The target is an NAD-dependent epimerase/dehydratase family protein from Actinomycetes, and the chain shown may be only one of its domains.

Target sequence: MDDLAGPVRKRQFPIIGGGGGYCSWVHLDDAASATALAVEQKVRGVFTIVDDEPAPAREWLPYLATCVGAKRPMRVPAWLARPLAGQVAVVLMTEGRGFSNAKAKRDLGWELRYPSWRQGFAKELA

The site centers on a target strand, Val46 to Ile49, whose backbone is open to pairing. Beside it lie a helical stretch from Ala31 to Glu40 and a loop carrying Lys42 and Arg44. Further along are Trp25, the chain's first residues and its last helix. The surface is largely apolar, with charges at its rim.

The binder is a 79-residue minibinder. Its first strand, residues 4 to 11, pairs with the target strand, a loop at 13 to 19 reaches the target's chain ends, and its second helix, from about residue 60, lies over the target's helical stretch.

Starting binder sequence: MKKREIYIEFNSIFSVSKYFKELEKIFDSDDSYPIELIDGGFGNQIIPLSIKDNLSDEEKKKLIKFIDDFFEKLKKENN

Modelled complex:
């Protein structure tokens, strides 16, 4: 089973450059409720099921490391990370943008139990 | 038969790709929608659903229970 906790636990997931790329996360309970609502509500199309706090890698990576009992992530400059992780990963981790959940809230009546990955990571990894 | 197409796009620290075959058993969908998991941890995972517009209440209940059970199984296997 692939997960992110393993690489982070081994300090194999560094912060690239300034860690400015945004990621959007969601707790699995909230993904499950959104999926069930989509069945019930007779909706169609794409629903972006993410929590309320898009966050840069410099914030969520060190926090995830604490959740799995790992040392702080190493920092690696972008020019060094490119041959190791590839250009796509570098762009995502340095320039990525967060996503909005507005359509899910509006069209599904979706309400989050875990509005932030700050609580969500701790609960999923406990 | 008239169907509605739904894409649940999300990002989790856990991969759901190996459970897509279990999801497909419940939906009257074929392989017309690519099931794509973006490995590498930075792209969103997508669950494509092709659902009949006129599901009976019993079919709906079974599907929702399967969805709940699927996510519970995923959580348990990652703890």
């Amino acid at each position: 089973m692939d997960d992110l906790a393993g690489p982070v636990r081994k300090r194999q997931f560094p912060i690239i450059g300034g860690g400015g790329g945004y990621c959007s996360w969601v707790h699995l309970d909230d993904a499950a409720s959104a999926t069930a609502l989509a069945v019930e509500q007779k909706v169609r199309g794409v629903f972006t099921i993410v929590d309320d706090e898009p966050a840069p890698a410099r914030e969520w990576l060190p926090y995830l490391a604490t959740c799995v009992g790992a040392k702080r992530p190493m920092r690696v400059p972008a020019w060094l990370a490119r041959p190791l992780a590839g250009q796509v990963a570098v762009v995502l981790m340095t320039e990525g943008r967060g996503f909005s959940n507005a359509k899910a809230k509006r069209d599904l009546g979706w309400e989050l139990r875990y509005p932030s990955w700050r609580q969500g990571f701790a609960k999923e990894l406990a | 038969m008239k169907k509605r197409e739904i894409y649940i796009e999300f990002n989790s620290i856990f991969s759901v790709s190996k459970y897509f075959k279990e999801l497909e058993k419940i939906f009257d969908s074929d392989d017309s929608y690519p099931i794509e998991l973006i490995d590498g941890g930075f792209g969103n995972q997508i669950i494509p659903l092709s659902i009949k517009d006129n599901l009976s209440d019993e079919e709906k209940k079974k599907l929702i229970k399967f969805i709940d059970d699927f996510f519970e199984k995923l959580k348990k296997e990652n703890n």

All structures and outcomes here are computed, not measured; any effect on binding is a model's prediction.

## Trial 1: Glu9Gln and Glu72Phe

Binder Glu9, in strand 1, pairs through its backbone with target Phe47 and Ile49. Glu72, in helix 2, sits near target Asp29, a like charge. The substitutions are Glu9Gln and Glu72Phe.

Predicted affinity is essentially unchanged, and the parent sequence stays. Gln9 keeps the backbone pairing, while Phe72 finds no steady target contact. Removing a like charge may help a little, but the new ring appears to add nothing.

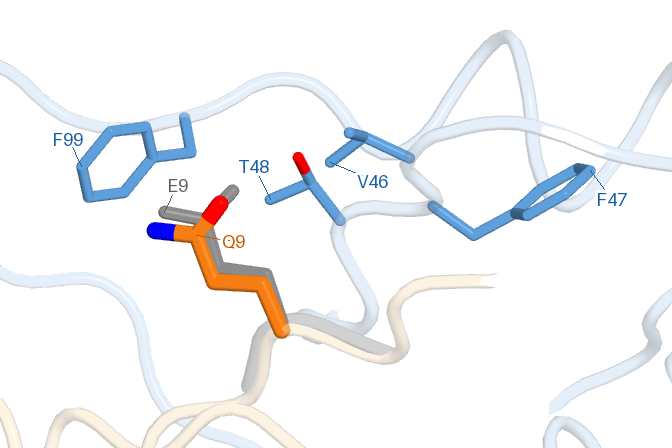
Close-up of Glu9Gln, old side chain gray and new one orange, with target Val46, Phe47, Thr48 and Phe99 in blue. Dashes in these pictures mark polar contacts in a single prediction; a bond that most other predictions lack is treated as absent in the text.

## Trial 2: Ile64Val and Asp68Tyr

Both positions are in helix 2. Ile64 packs against target Val39 and Glu40; Asp68 has no steady contact. The substitutions are Ile64Val and Asp68Tyr.

The pair outperforms the parent sequence in silico and becomes the new parent. Tyr68 now packs against target Ala32, Ser33 and Ala36, and Val64 reaches Ala36 and Glu40. A likely reason is that an aromatic ring covers small helix residues that an aspartate leaves bare, though the two changes are not separated.

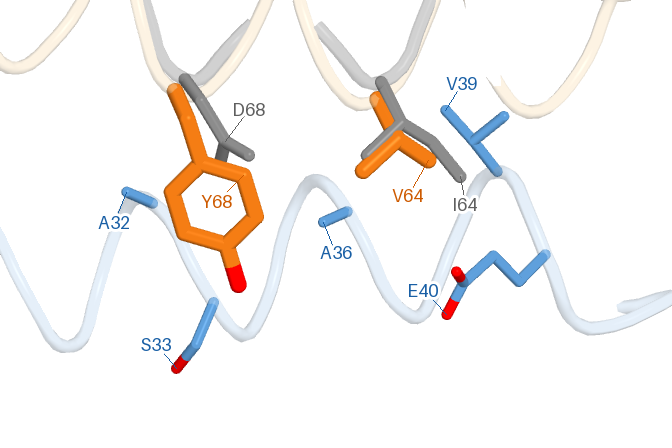
Close-up of Ile64Val and Asp68Tyr, with target Ala32, Ser33, Ala36, Val39 and Glu40.

## Trial 3: Ser12Val and Phe71Met

Ser12, in the loop after strand 1, only grazes target Trp25, Val26, Leu28 and Glu124. Phe71, in helix 2, packs against Leu28, Ala31 and Ala32. The substitutions are Ser12Val and Phe71Met.

The variant is expected to be a weaker binder, so the parent sequence stays. Val12 gains packing on target Leu28, whereas Met71 loses it and keeps only the two alanines. The flexible methionine may fill this patch less well than the ring.

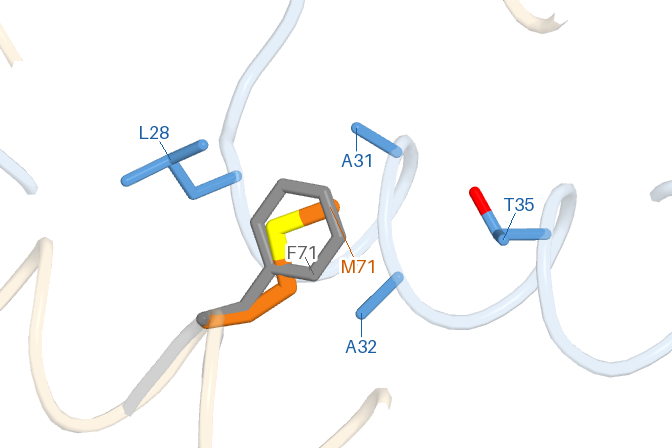
Close-up of Phe71Met, with target Leu28, Ala31, Ala32 and Thr35.

## Trial 4: Glu9Lys and Leu63Phe

Glu9 pairs by backbone with target Phe47 and Ile49, and helix 2 residue Leu63 packs on target Val39. The substitutions are Glu9Lys and Leu63Phe.

Both are tolerated in the prediction: the variant ranks level with the parent sequence, which is kept. Lys9 retains the pairing and adds packing on target Val46; Phe63 still rests on Val39. Elsewhere, binder Asp53 loses its salt bridge with target Arg44, which may offset the gain.

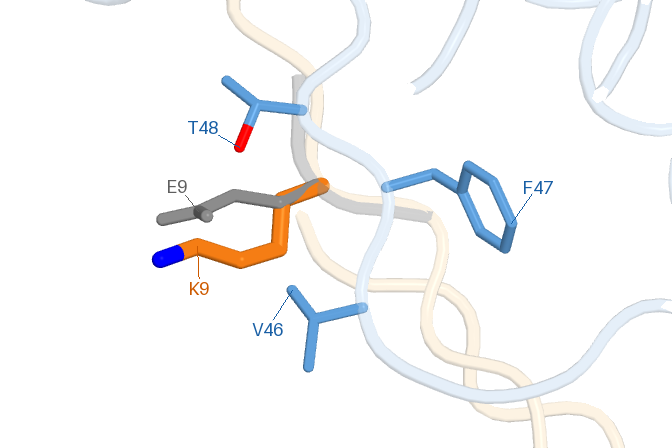
Close-up of Glu9Lys, with target Val46, Phe47 and Thr48.

## Trial 5: Glu9Lys and Lys60Ile

Glu9Lys returns with a different partner, Lys60Ile. Glu9 makes its usual backbone pairing, while Lys60, near the start of helix 2, makes only light contact with target Val39 and Glu40.

Again there is no real change in predicted affinity, and the parent sequence carries on. Lys9 keeps the pairing, and Ile60 packs on both Val39 and Glu40. Binder Arg4, however, gives up a hydrogen bond to the backbone of target Gln41, so apolar gain and polar loss may roughly cancel.

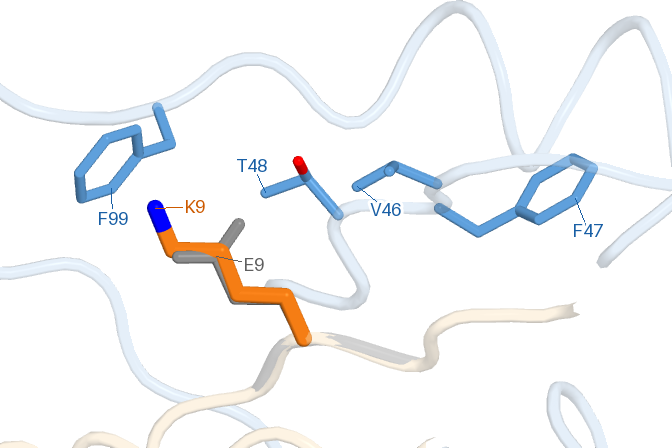
Close-up of Glu9Lys, with target Val46, Phe47, Thr48 and Phe99.

## Trial 6: Glu9Leu and Tyr68Glu

Glu9 holds its backbone pairing, and Tyr68 packs against target Ala32, Ser33 and Ala36. The substitutions are Glu9Leu and Tyr68Glu.

The combination underperforms the parent sequence in silico and is dropped. Leu9 keeps the pairing and packs on target Val46 and Thr48, but Glu68 has no steady contact. The lost aromatic cover on the target helix is the likelier cause, though Glu9Leu is not tested alone.

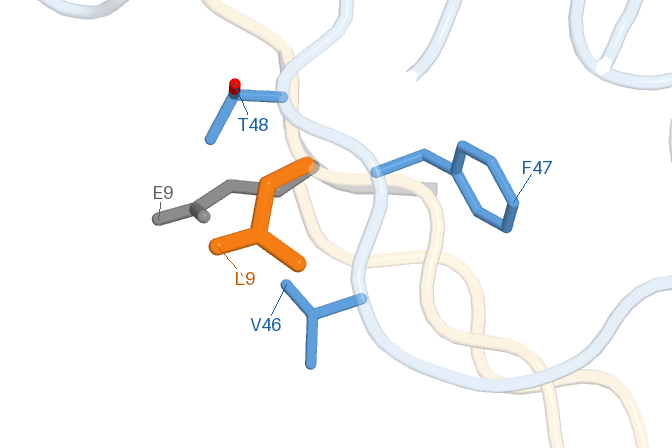
Close-up of Glu9Leu, with target Val46, Phe47 and Thr48.

## Trial 7: Arg4Tyr and Tyr7Phe

Arg4 opens strand 1, and its side chain hydrogen-bonds to the backbone of target Ala38, Val39, Gln41 and Val43. Tyr7 pairs by backbone with Gly45 and Phe47 and packs on Val46. The substitutions are Arg4Tyr and Tyr7Phe.

Predicted affinity is lower, and the parent sequence remains. Phe7 repeats the contacts of Tyr7. Tyr4 packs on target Lys42 and Arg44 but makes none of the arginine's hydrogen bonds, a probable source of the loss.

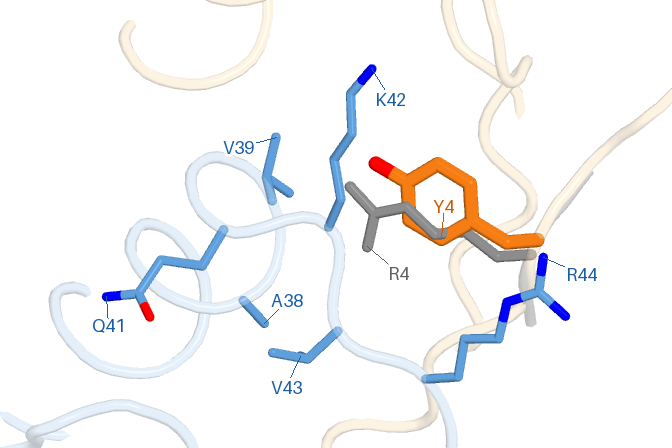
Close-up of Arg4Tyr, with target Ala38, Val39, Gln41, Lys42, Val43 and Arg44.

## Trial 8: Phe10Trp and Leu74Phe

Phe10, in strand 1, packs against target Val26, Ala31 and Ile49, and Leu74, in helix 2, packs on Leu28. The substitutions are Phe10Trp and Leu74Phe, both to bulkier side chains.

Together they are predicted to be damaging, so the parent sequence is retained. Each new residue touches the same target residues as the old one. The contacts therefore do not explain the result; crowding from the added bulk is one possibility.

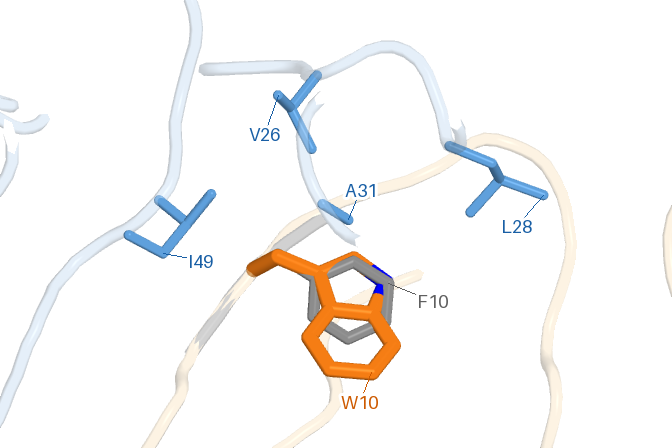
Close-up of Phe10Trp, with target Val26, Leu28, Ala31 and Ile49.

## Trial 9: Arg4Trp and Glu9Asn

Arg4 has its set of hydrogen bonds to the target backbone, and Glu9 its backbone pairing. The substitutions are Arg4Trp and Glu9Asn.

This variant is expected to be a weaker binder than the parent sequence, which stays. Trp4 packs on target Lys42 and Arg44 and keeps one hydrogen bond, to the backbone of Val43. Asn9 pairs as before. Fewer polar contacts at position 4 may account for the drop.

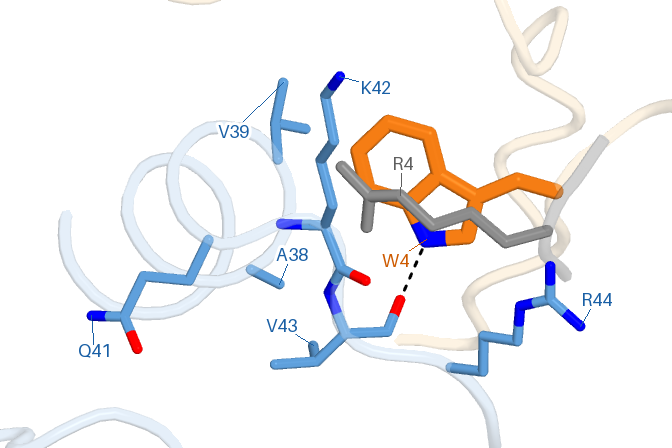
Close-up of Arg4Trp, with target Ala38, Val39, Gln41, Lys42, Val43 and Arg44.

## Trial 10: Tyr7Ile and Pro34Ser

Tyr7 pairs by backbone with target Gly45 and Phe47 and packs on Val46. Pro34, in the binder's second strand, has no steady target contact. The substitutions are Tyr7Ile and Pro34Ser.

The pair is predicted to stabilize the complex and is carried forward as the new parent sequence. Ile7 makes the same contacts as Tyr7, and Ser34 still makes none. The direct contacts thus say little; both new residues may simply suit strands better than the old ones.

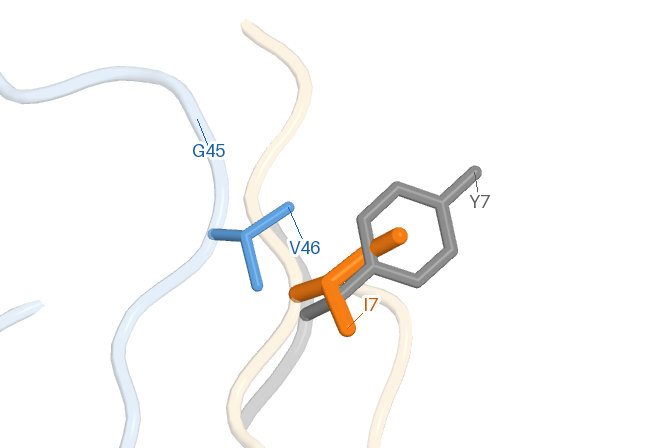
Close-up of Tyr7Ile, with target Gly45 and Val46.

## Trial 11: Ile6His and Ile13Met

Ile6, in strand 1, packs on target Val43 and Phe47. Ile13, in the loop, pairs by backbone with Leu4 and packs on Trp25, Leu64, Phe121 and Leu125. The substitutions are Ile6His and Ile13Met.

Predicted affinity is far lower, and the parent sequence holds. His6 gains hydrogen bonds to the backbone of target Ala38 and Val43, while Met13 loses Trp25 and Leu125. Poorer filling of the apolar pocket around position 13 may contribute, but the contacts hardly explain so large a fall.

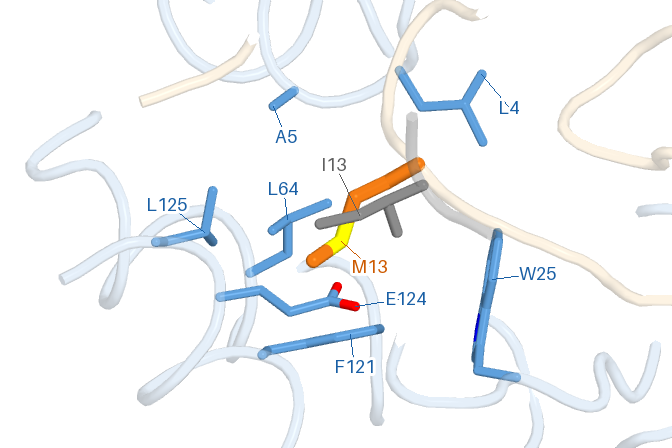
Close-up of Ile13Met, with target Leu4, Ala5, Trp25, Leu64, Phe121, Glu124 and Leu125.

## Trial 12: Ile6Thr and Phe14Ile

Ile6 packs on target Val43 and Phe47; Phe14, in the loop, packs on Leu28, Glu124 and Leu125. The substitutions are Ile6Thr and Phe14Ile.

The model finds them tolerated, with no clear gain or loss, so the parent sequence continues. Thr6 still packs on Phe47 and hydrogen-bonds to the backbone of Val43. Ile14 loses only Leu125. The new polar contact may compensate for the apolar ones given up.

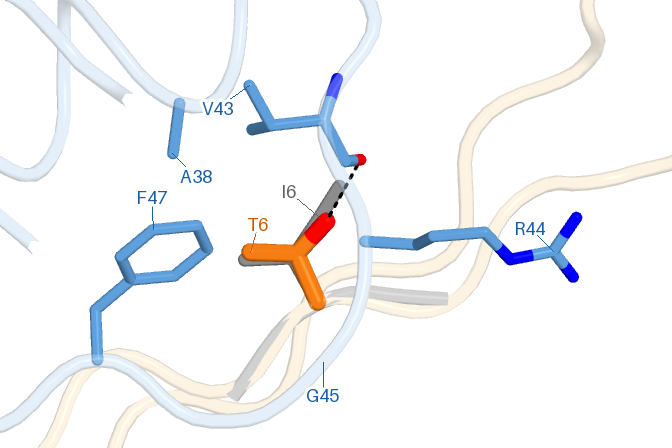
Close-up of Ile6Thr, with target Ala38, Val43, Arg44, Gly45 and Phe47.

## Trial 13: Ile8Ser and Leu74Tyr

Ile8, in strand 1, packs on target Thr35, Phe47 and Ile49, and Leu74, in helix 2, packs on Leu28. The substitutions are Ile8Ser and Leu74Tyr.

The change is predicted to destabilize the complex severely; the parent sequence stays. The model no longer settles on a reliable placement, so new contacts cannot be read. A small polar serine at an apolar contact point is a plausible cause, with Leu74Tyr a possible contributor.

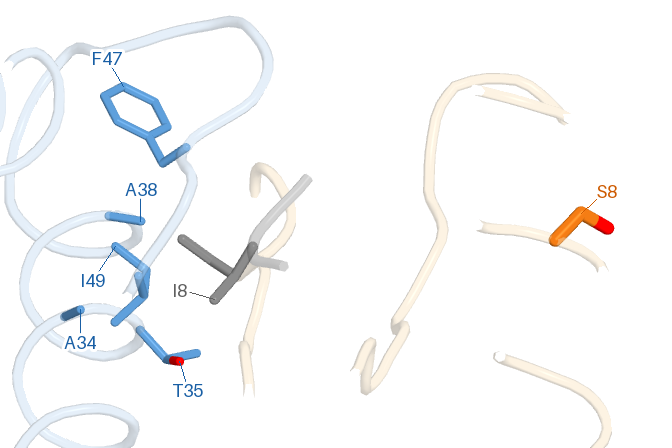
Close-up of Ile8Ser, the variant laid onto the earlier design's pose, with target Ala34, Thr35, Ala38, Phe47 and Ile49.

## Trial 14: Arg4Phe and Glu9Leu

Arg4 hydrogen-bonds to the target backbone at four residues and packs on Lys42 and Arg44. Glu9 pairs by backbone. The substitutions are Arg4Phe and Glu9Leu.

In silico, the parent sequence outperforms this variant and is kept. Phe4 still packs on target Lys42 and Arg44 but cannot hydrogen-bond through its side chain, which likely costs more than Leu9 gains by packing on Val46 and Thr48.

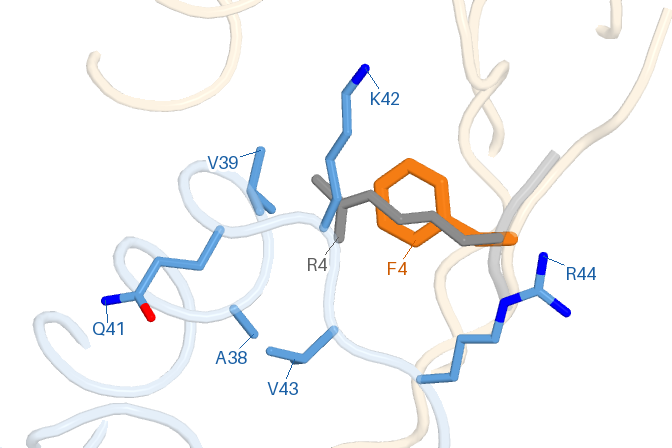
Close-up of Arg4Phe, with target Ala38, Val39, Gln41, Lys42, Val43 and Arg44.

## Trial 15: Ile8Asn and Ser12Tyr

Ile8 packs on target Thr35, Phe47 and Ile49, while Ser12 makes only light contact near Trp25 and Leu28. The substitutions are Ile8Asn and Ser12Tyr.

The pair is predicted to be highly damaging, and the parent sequence survives. No trustworthy bound arrangement emerges, leaving the new contacts unknown. Polar asparagine probably suits this apolar spot poorly, though bulky Tyr12 may share the blame.

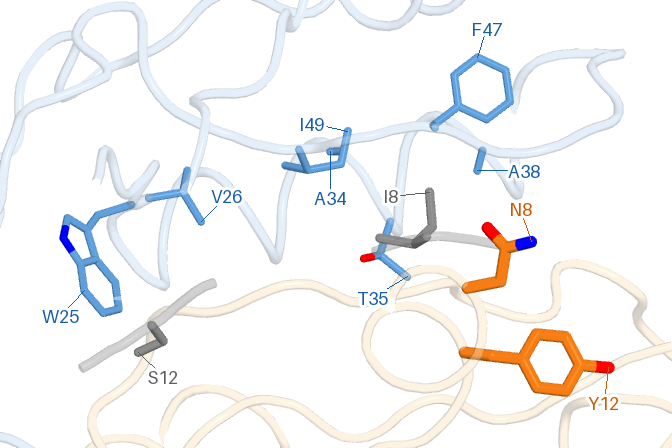
Close-up of Ile8Asn and Ser12Tyr, the variant laid onto the earlier design's pose, with target Trp25, Val26, Ala34, Thr35, Ala38, Phe47 and Ile49.

## Trial 16: Asn11Val and Phe71Ile

Asn11 ends strand 1: its side chain hydrogen-bonds to the backbone of target Ser24 and packs on Trp25, and its backbone pairs with Val26. Phe71 packs on Leu28, Ala31 and Ala32. The substitutions are Asn11Val and Phe71Ile.

Predicted affinity is higher, and this variant becomes the parent sequence. Val11 keeps the pairing and packs on Ser24 and Trp25; Ile71 keeps Leu28 and Ala32. An apolar side chain beside Trp25 may repay the lost hydrogen bond, but the two effects cannot be split.

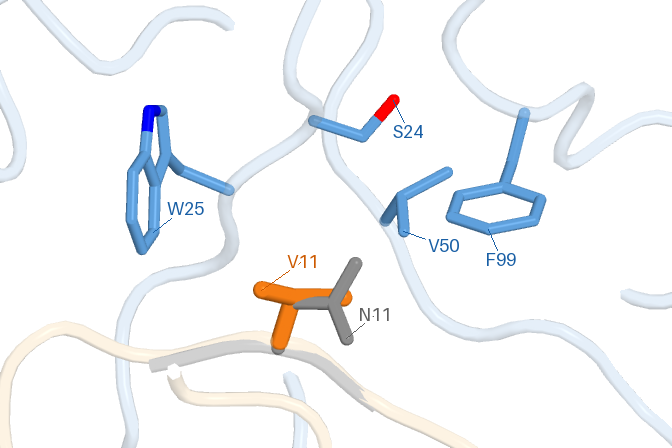
Close-up of Asn11Val, with target Ser24, Trp25, Val50 and Phe99.

## Trial 17: Glu9Pro and Gln45Ile

Glu9 pairs by backbone with target Phe47 and Ile49, and Gln45, in strand 4, packs on Met1. The substitutions are Glu9Pro and Gln45Ile.

The variant is expected to be a much weaker binder, and the parent sequence stays. Its modelled position is too uncertain to give contacts. Proline has no backbone N-H to offer, so it probably disrupts the strand pairing.

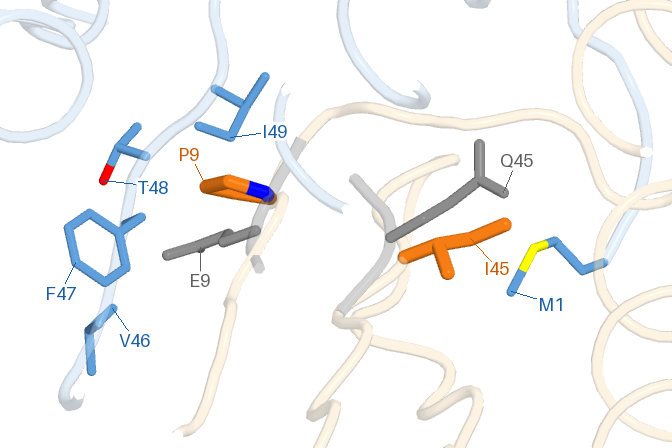
Close-up of Glu9Pro and Gln45Ile, the variant laid onto the earlier design's pose, with target Met1, Val46, Phe47, Thr48 and Ile49.

## Trial 18: Glu5Gly and Ile38Phe

Glu5, in strand 1, pairs by backbone with target Gly45. Ile38, in strand 3, lightly touches Met1. The substitutions are Glu5Gly and Ile38Phe.

A large loss of affinity is predicted, and the parent sequence remains. Again the model commits to no clear placement. Flexible glycine may weaken the strand, but Ile38Phe could matter as much.

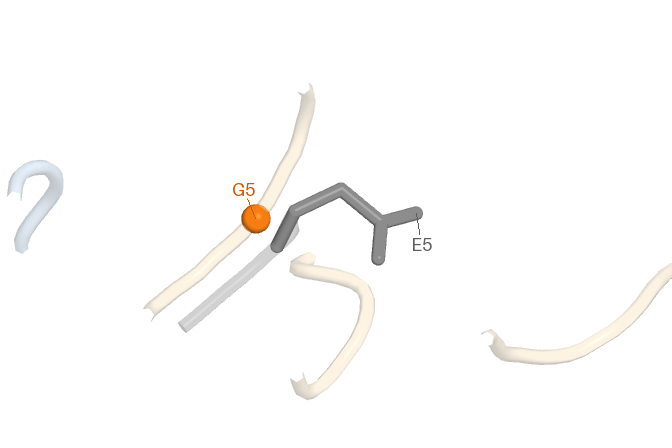
Close-up of Glu5Gly, with no target residue close enough to be drawn.

## Trial 19: Phe10Ile and Leu37Arg

Phe10 packs on target Val26, Ala31 and Ile49, and loop residue Leu37 packs on Met1. The substitutions are Phe10Ile and Leu37Arg.

The variant falls far below the parent sequence in silico and is set aside. Ile10 keeps only Ala31, and Arg37 has no steady contact. Losing the aromatic ring's wider packing is a likely factor, alongside the lost contact with Met1.

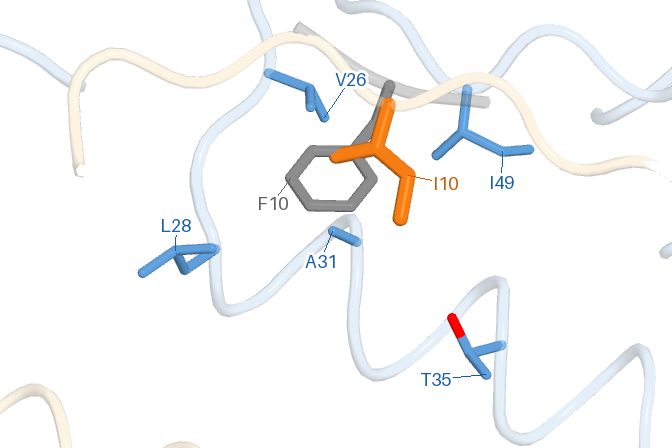
Close-up of Phe10Ile, with target Val26, Leu28, Ala31, Thr35 and Ile49.

## What this target wants from a binder

The best design is the parent sequence set in trial 16, carrying Tyr7Ile, Asn11Val, Pro34Ser, Ile64Val, Asp68Tyr and Phe71Ile. It is predicted to bind far better than the start.

Final binder sequence: MKKREIIIEFVSIFSVSKYFKELEKIFDSDDSYSIELIDGGFGNQIIPLSIKDNLSDEEKKKLVKFIYDFIEKLKKENN

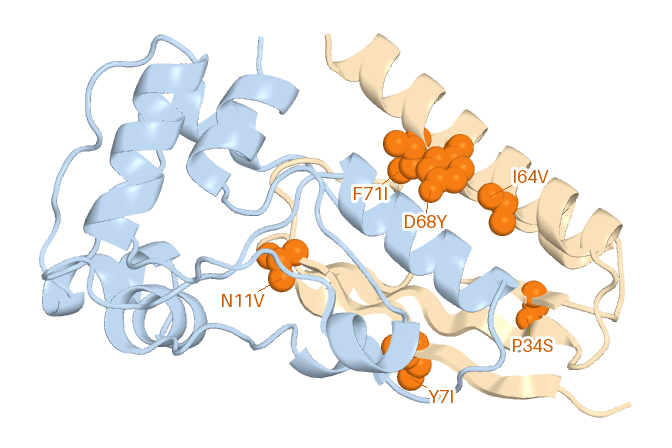
The whole final complex, target pale blue and binder pale orange, with side chains that differ from the start as orange spheres.

The predictions favor a strand that pairs with target residues 45 to 49. Within it, position 4 wants arginine: tyrosine, tryptophan and phenylalanine all accompany losses. Position 8 appears to need an apolar residue, since serine and asparagine both coincide with collapse. Position 10 favors phenylalanine over tryptophan or isoleucine. Isoleucine at 7 and valine at 11 came with gains, each alongside another change. Position 9 tolerates glutamine or lysine, but proline is best avoided. Position 6 accepts threonine, at least beside Phe14Ile.

In the loop, isoleucine at 13 fills an apolar pocket around target Trp25 and Phe121. Over the target's helical stretch, tyrosine at 68 looks valuable: gaining it accompanies a rise and losing it a fall. Isoleucine at 71 and valine at 64 belong to favored pairs, while methionine at 71 appears in a weaker one. Lys75 forms a salt bridge with target Asp29, though no trial tests it.

Because every trial changes two residues, these remain leanings rather than rules. The safest reading is to keep strand pairing intact, apolar side chains against the apolar center, and arginine where the target backbone offers hydrogen bonds.